# A nanobody against an alpha-glucosidase C-terminal domain

The target is an alpha-glucosidase C-terminal domain-containing protein from Faecalibacillus, possibly just one domain of it. The binder is a 113-residue nanobody. All structures and outcomes here are computed from models of the interface, not measured.

Target sequence: MTLGKYELIMKDDENIYAYKRLYKDEEMIVYCNFSNQEVSYDASILKNEKILIQNYEKHQKGTLKPYESIVFYQKSRA

Starting nanobody: QVQLQESGGGLVQAGGSLRLSCAASGNPDLIGLLGWYRQAPGKEREFVAAITYNGRTRYADSVKGRFTISRDNAKNTVYLQMNSLKPEDTAVYYCASLFGIYWGQGTQVTVSS

Co-folded model of the target and the binder:
Amino acid sequence: MTLGKYELIMKDDENIYAYKRLYKDEEMIVYCNFSNQEVSYDASILKNEKILIQNYEKHQKGTLKPYESIVFYQKSRA
Amino acid sequence: QVQLQESGGGLVQAGGSLRLSCAASGNPDLIGLLGWYRQAPGKEREFVAAITYNGRTRYADSVKGRFTISRDNAKNTVYLQMNSLKPEDTAVYYCASLFGIYWGQGTQVTVSS
């Protein structure tokens, strides 16, 4: 709870584990596909994002490949 | 950035048990999903198990029922309890964050017949 305060998002999705961390006017958003199938995620919260790190060479916005993890960074007020 | 340090590997007889630990440090934003992979000589690294910060788990079919992953969030440490070990479980075991964005150095597990 108190350590690294993870704000879970998409909590009801059985295949996706996602969370964000807020730092004043900045946020990091993490998406992980826990399945062996391609899945879709709602990208509407990504307004002015940059990819910080990922485990695939390329990312298609709104889609996660099997076991894809990706970390986004953005300003909270784009 | 994240540092992952494995411990607990060693030599064990078939049918035995071993518990691996992985201490995670660095950016707490990047350790929300932790897991284990393994690599036997001459084989590709393969997924073993993963656990989320809130306790969701996933296991490879080859280890289901024998291995248990758990984590202590206060210590940022993930554990792999390995029971009923087989010679086929012999490998270097790697801790990983976010399905392999960051990796530990590995710890050797050798199961003798």

The target's site spans strands carrying Y6, Y17, Y19, R21, M28, V30, C32, I53, S69 and V71, and loops carrying F34, N55 and Y67. Numbering runs sequentially along each chain, without an antibody scheme. Substitutions are always in the binder, and each mutant is compared with the baseline, the best design so far.

## CDR1 and CDR3 across the strands

What happens to target binding when the binder carries D29→E + L30→M?

Prediction: Binding probably stays level. In CDR1, the longer E29 keeps the salt bridge to target R21 and the backbone hydrogen bond to Y19, but loses target Y23. M30 still meets target V71 and adds I53. Retaining a negative charge and a hydrophobic side chain may be enough. The baseline stays.

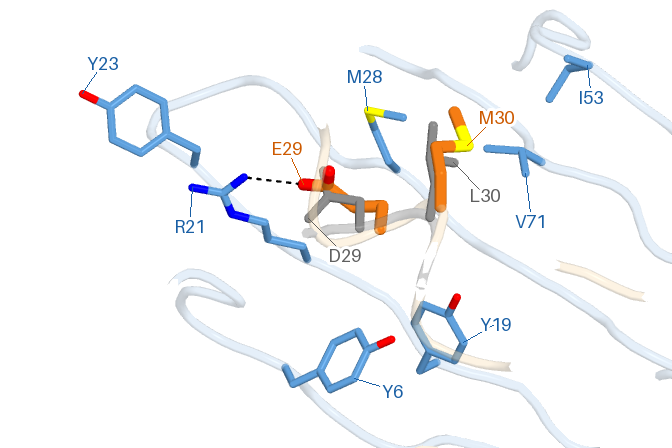
D29→E + L30→M near target R21, Y23, I53 and V71, with old side chains gray, new ones orange and target residues blue. Dashes in these pictures mark polar contacts in a single prediction; the text counts only contacts that most of the models share.

Should L33→R + F99→L be considered a downgrade from the baseline?

Prediction: Yes, a large one. In the baseline, L33 in CDR1 and F99 in CDR3 both rest against target C32 and F34. The mutant cannot be placed reliably, so its contacts are unknown. Adding charge and removing a ring at this hydrophobic patch could each be costly.

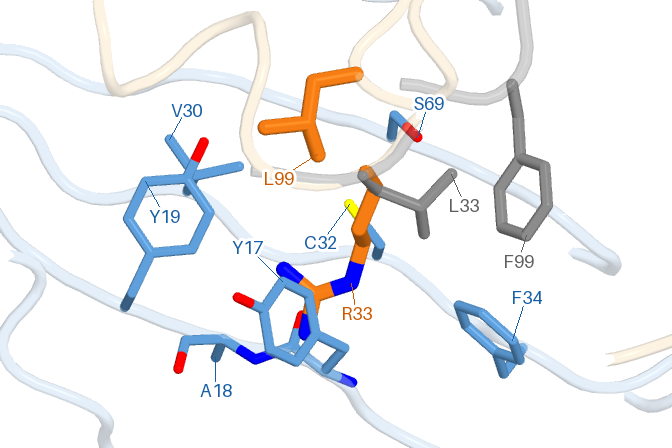
L33→R + F99→L, laid onto the earlier design's pose, near target Y17, C32 and F34.

Does F99→S + I101→T weaken binding?

Prediction: Yes, it does. S99 keeps target Y67 but gives up C32, F34 and the backbone hydrogen bond to N55. Nearby in CDR3, T101 gains a hydrogen bond to target S69 while losing I53 and Q54. Small polar side chains seem a poor trade for the lost packing.

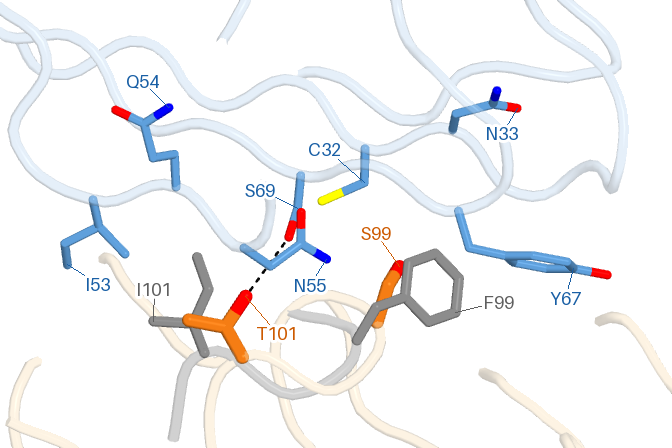
F99→S + I101→T near target C32, I53, N55, Y67 and S69.

Gain, loss or no change from A50→K + F99→S?

Prediction: A large loss. No trustworthy binding arrangement emerges. A50, in CDR2, only grazes target F34, and a long, charged lysine may fit badly there, compounding the removal of the F99 ring.

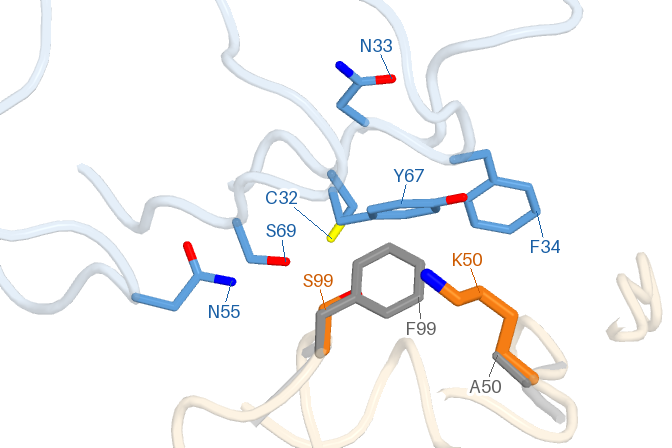
A50→K + F99→S near target C32, F34 and Y67.

Does P28→I + L33→V strengthen the binder's hold on the target?

Prediction: Yes, it strengthens binding. I28 keeps proline's backbone hydrogen bond to target Y6, and the shorter V33 meets target Y17, C32 and F34 just as leucine does. These unchanged contacts do not explain the gain. Both CDR1 substitutions enter the baseline.

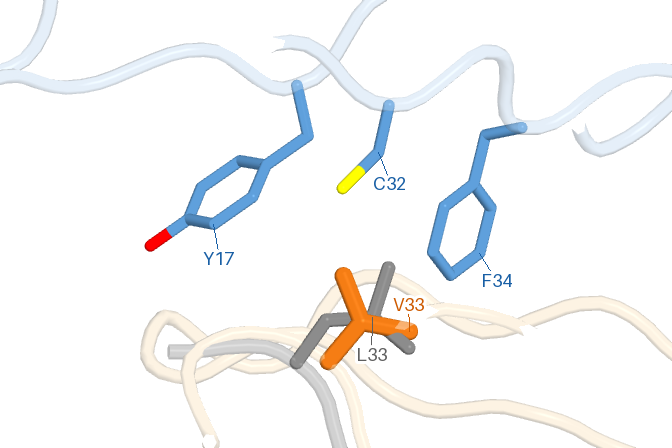
L33→V beside target Y17, C32 and F34.

Would I28→V + L30→E make the binder better?

Prediction: Probably not; it looks worse. V28 loses the backbone hydrogen bond to target Y6. Where L30 lies against target M28 and V71, E30 makes only glancing contact. A carboxylate plausibly suits these hydrophobic neighbors poorly, though either substitution could be responsible.

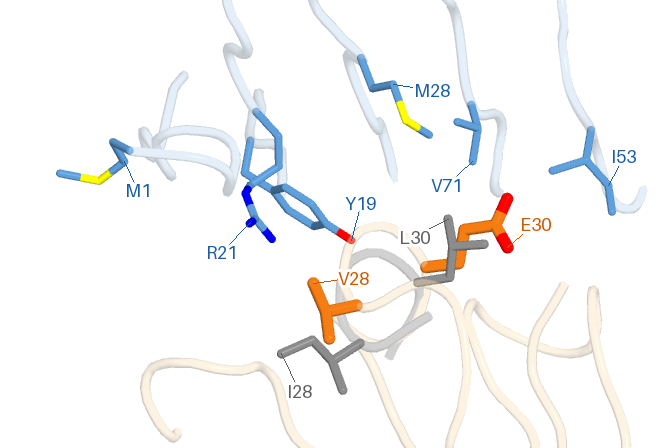
I28→V + L30→E near target R21, M28, I53 and V71.

## CDR2 and the surface around target F34

How does binding respond to V33→L + R58→K?

Prediction: It probably stays level. Leucine meets the same target residues as valine. In CDR2, K58 keeps the packing and backbone hydrogen bond with target F34, loses the bond to the E14 backbone and reaches Y67. Both conservative swaps appear tolerated, and neither is kept.

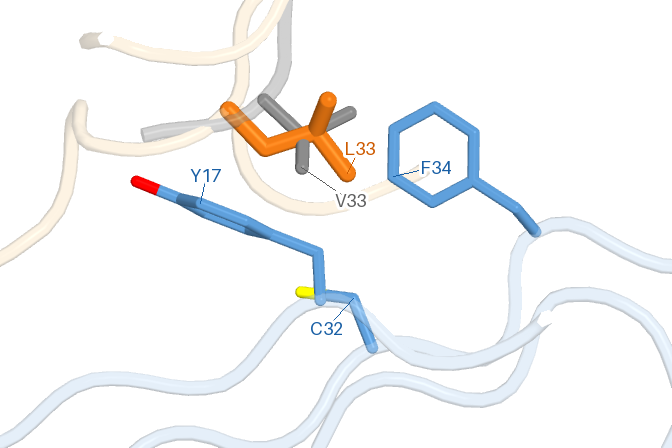
V33→L beside target Y17, C32 and F34.

Is I51→L + T57→V a downgrade?

Prediction: No, essentially a lateral move. The original CDR2 residues only brush target F34, and their replacements make no lasting target contact, so there is probably little to lose.

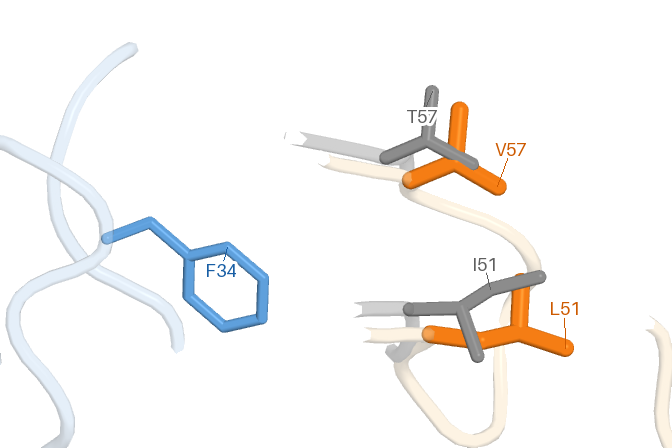
I51→L + T57→V near target F34.

## The loops at target Y6, Y17 and R21

Does D29→Y + L98→V weaken binding?

Prediction: Yes, greatly. Y29 lies against target Y6 and hydrogen-bonds to R21, but cannot form a salt bridge, and it loses target Y23 and M28. In CDR3, V98 keeps its backbone hydrogen bond to target S69 but no longer reaches V30. The earlier tolerance of E29 suggests that charge matters, although the shorter V98 may share the blame.

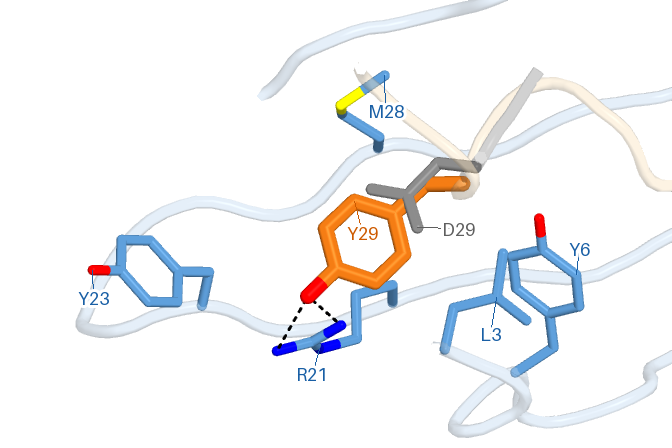
D29→Y near target Y6, R21, Y23 and M28.

Gain, loss or no change from Y53→S + F99→V?

Prediction: Loss. In CDR2, S53 trades tyrosine's contacts with target T2, L3 and Y6 for a hydrogen bond to Y17. V99 retains the backbone hydrogen bond to target N55 but none of the packing on C32, F34 and Y67, presumably because valine is too short.

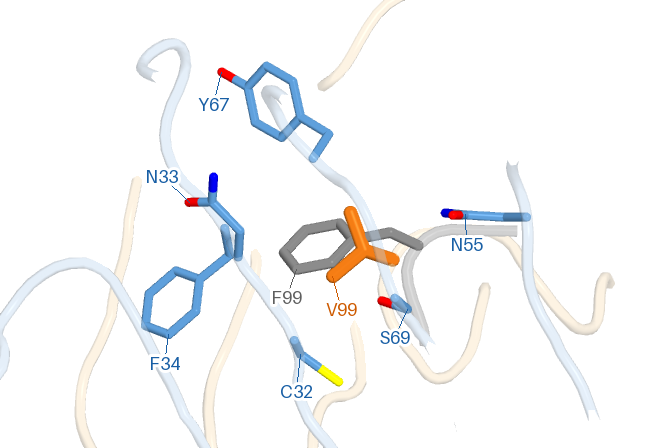
F99→V near target C32, F34, N55 and Y67.

Does G32→R + Y53→P tighten the binder's grip?

Prediction: Yes, it strengthens binding. G32 in CDR1 has hardly any contact, whereas R32 lies against target Y6 and Y19, despite the like charge of R21 nearby. P53 leaves target T2, L3 and Y6 to rest on Y17. The new packing on tyrosines may outweigh the repulsion and binder R58's lost hydrogen bonds. Both substitutions join the baseline.

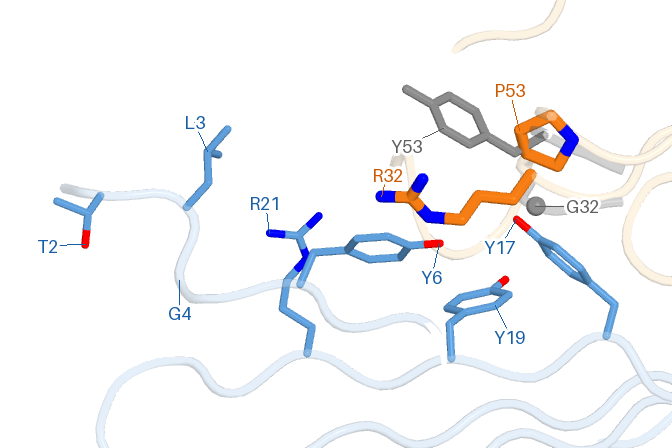
G32→R + Y53→P near target Y6, Y17, Y19 and R21.

## Contacts at target F34 and I53

Would T52→I + I101→W improve the binder?

Prediction: Probably not; it looks much worse. In CDR2, I52 keeps threonine's contacts with target Y17 and F34. W101 holds target I53 and Q54 but loses N55 and S69, and binder V33 loses target F34. Tryptophan may be too bulky here, though its effect is not isolated.

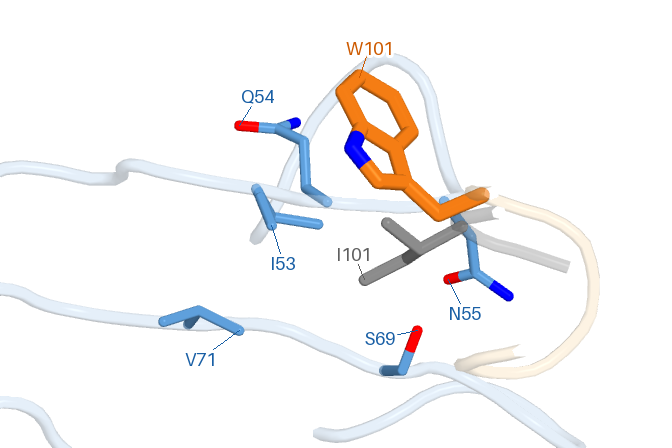
I101→W near target I53, Q54, N55 and S69.

What happens to binding with T52→L + R56→D?

Prediction: It probably deteriorates. L52 still meets target Y17 and F34, but binder V33 loses target C32 and F34, perhaps displaced by the larger residue. R56 in CDR2 skims the target loop holding D13 and E14. D56 withdraws from it, as might be expected of an acid facing other acids.

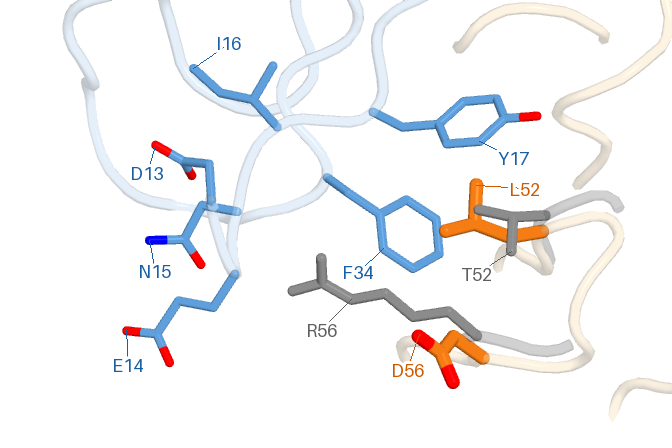
T52→L + R56→D near target D13, E14, Y17 and F34.

Does L30→F + I101→L count as a downgrade?

Prediction: Yes, a downgrade. F30 meets target M28 and V71 instead of I53, while L101 keeps all of isoleucine's partners. Binder V33 loses target C32. The contacts offer no clear cause, but hydrophobicity alone seems not to ensure a fit.

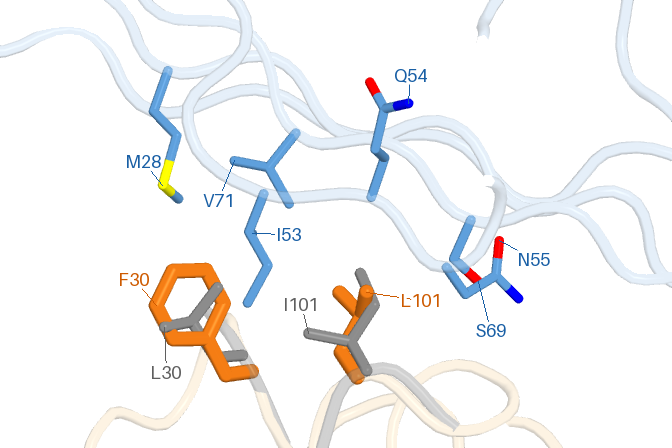
L30→F + I101→L near target M28, I53, N55 and V71.

Does R56→V + F99→T weaken binding?

Prediction: Yes, greatly. V56 has no persistent target contact. T99 still touches target F34 and Y67 and adds hydrogen bonds to S69 and the Y67 backbone, but loses C32 and N33. Polar bonds again appear unable to replace the ring, though losing arginine may also contribute.

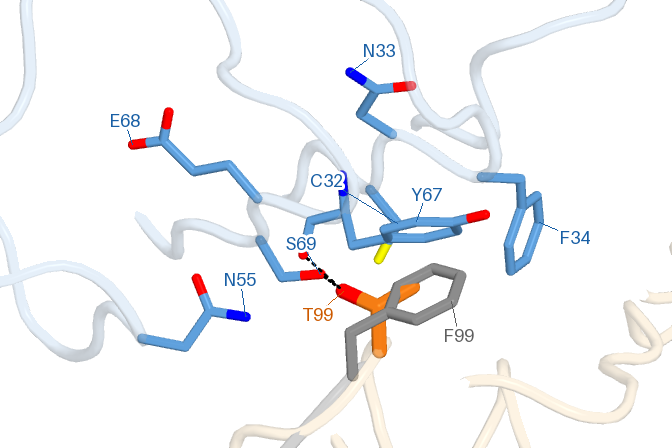
F99→T near target C32, F34, Y67 and S69.

Gain, loss or no change from I51→M + P53→S?

Prediction: Gain. M51, like isoleucine, only grazes target F34. S53 replaces proline's packing on target Y17 with a hydrogen bond, a plausible source of the gain, though methionine's part is untested. The same bond appears in the weaker Y53→S + F99→V mutant, which points toward V99 as the liability there. Both substitutions are kept.

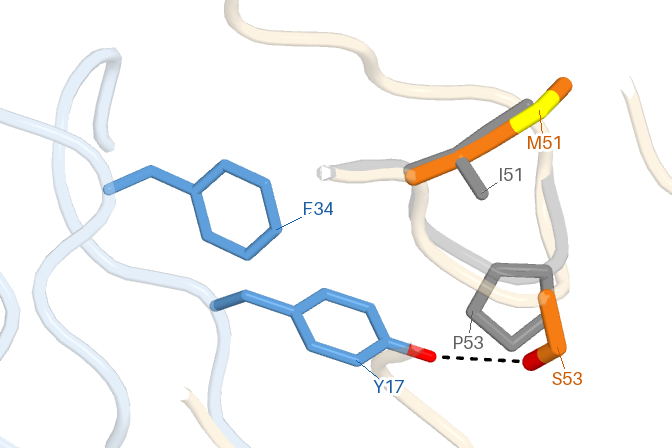
I51→M + P53→S near target Y17 and F34.

## What this target wants from a binder

The best design carries P28→I + G32→R + L33→V + I51→M + Y53→S. It is predicted to bind far better than the starting nanobody, with a confidently modelled interface.

Final nanobody: QVQLQESGGGLVQAGGSLRLSCAASGNIDLIRVLGWYRQAPGKEREFVAAMTSNGRTRYADSVKGRFTISRDNAKNTVYLQMNSLKPEDTAVYYCASLFGIYWGQGTQVTVSS

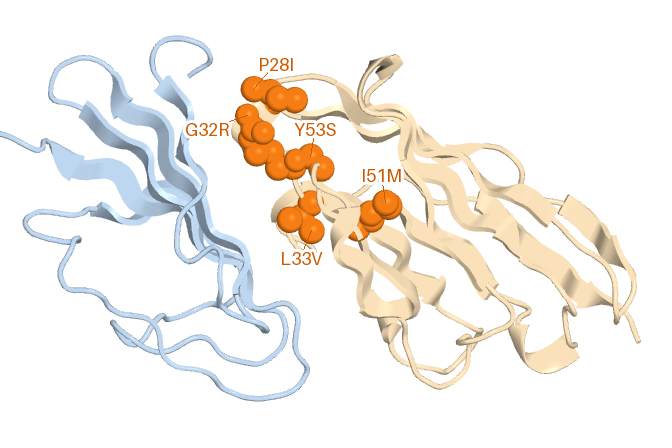
The final complex, target pale blue and binder pale orange, with side chains that differ from the start as orange spheres.

Substitutions come in pairs throughout, so individual preferences are inferences. The predictions favor a hydrophobic center around target C32, F34 and Y67, covered by the ring of binder F99 with valine or leucine at 33 alongside. They also favor I101 against target I53, Q54, N55 and S69, and an acid at binder position 29 to pair with target R21.

At the target's tyrosines, the favored binder residues are R32 against Y6 and Y19, a compact T52 against Y17, and S53 hydrogen-bonding to Y17. The best design also has I28 against target T2, keeps R56 beside the acidic loop, and retains L30 and L98.

The predictions argue against shrinking binder F99, enlarging T52 or I101, removing the charge at 29 or replacing R56. They also disfavor lysine at 50, arginine at 33, and glutamate or phenylalanine at 30. New hydrogen bonds appear to be poor compensation for lost packing at the center.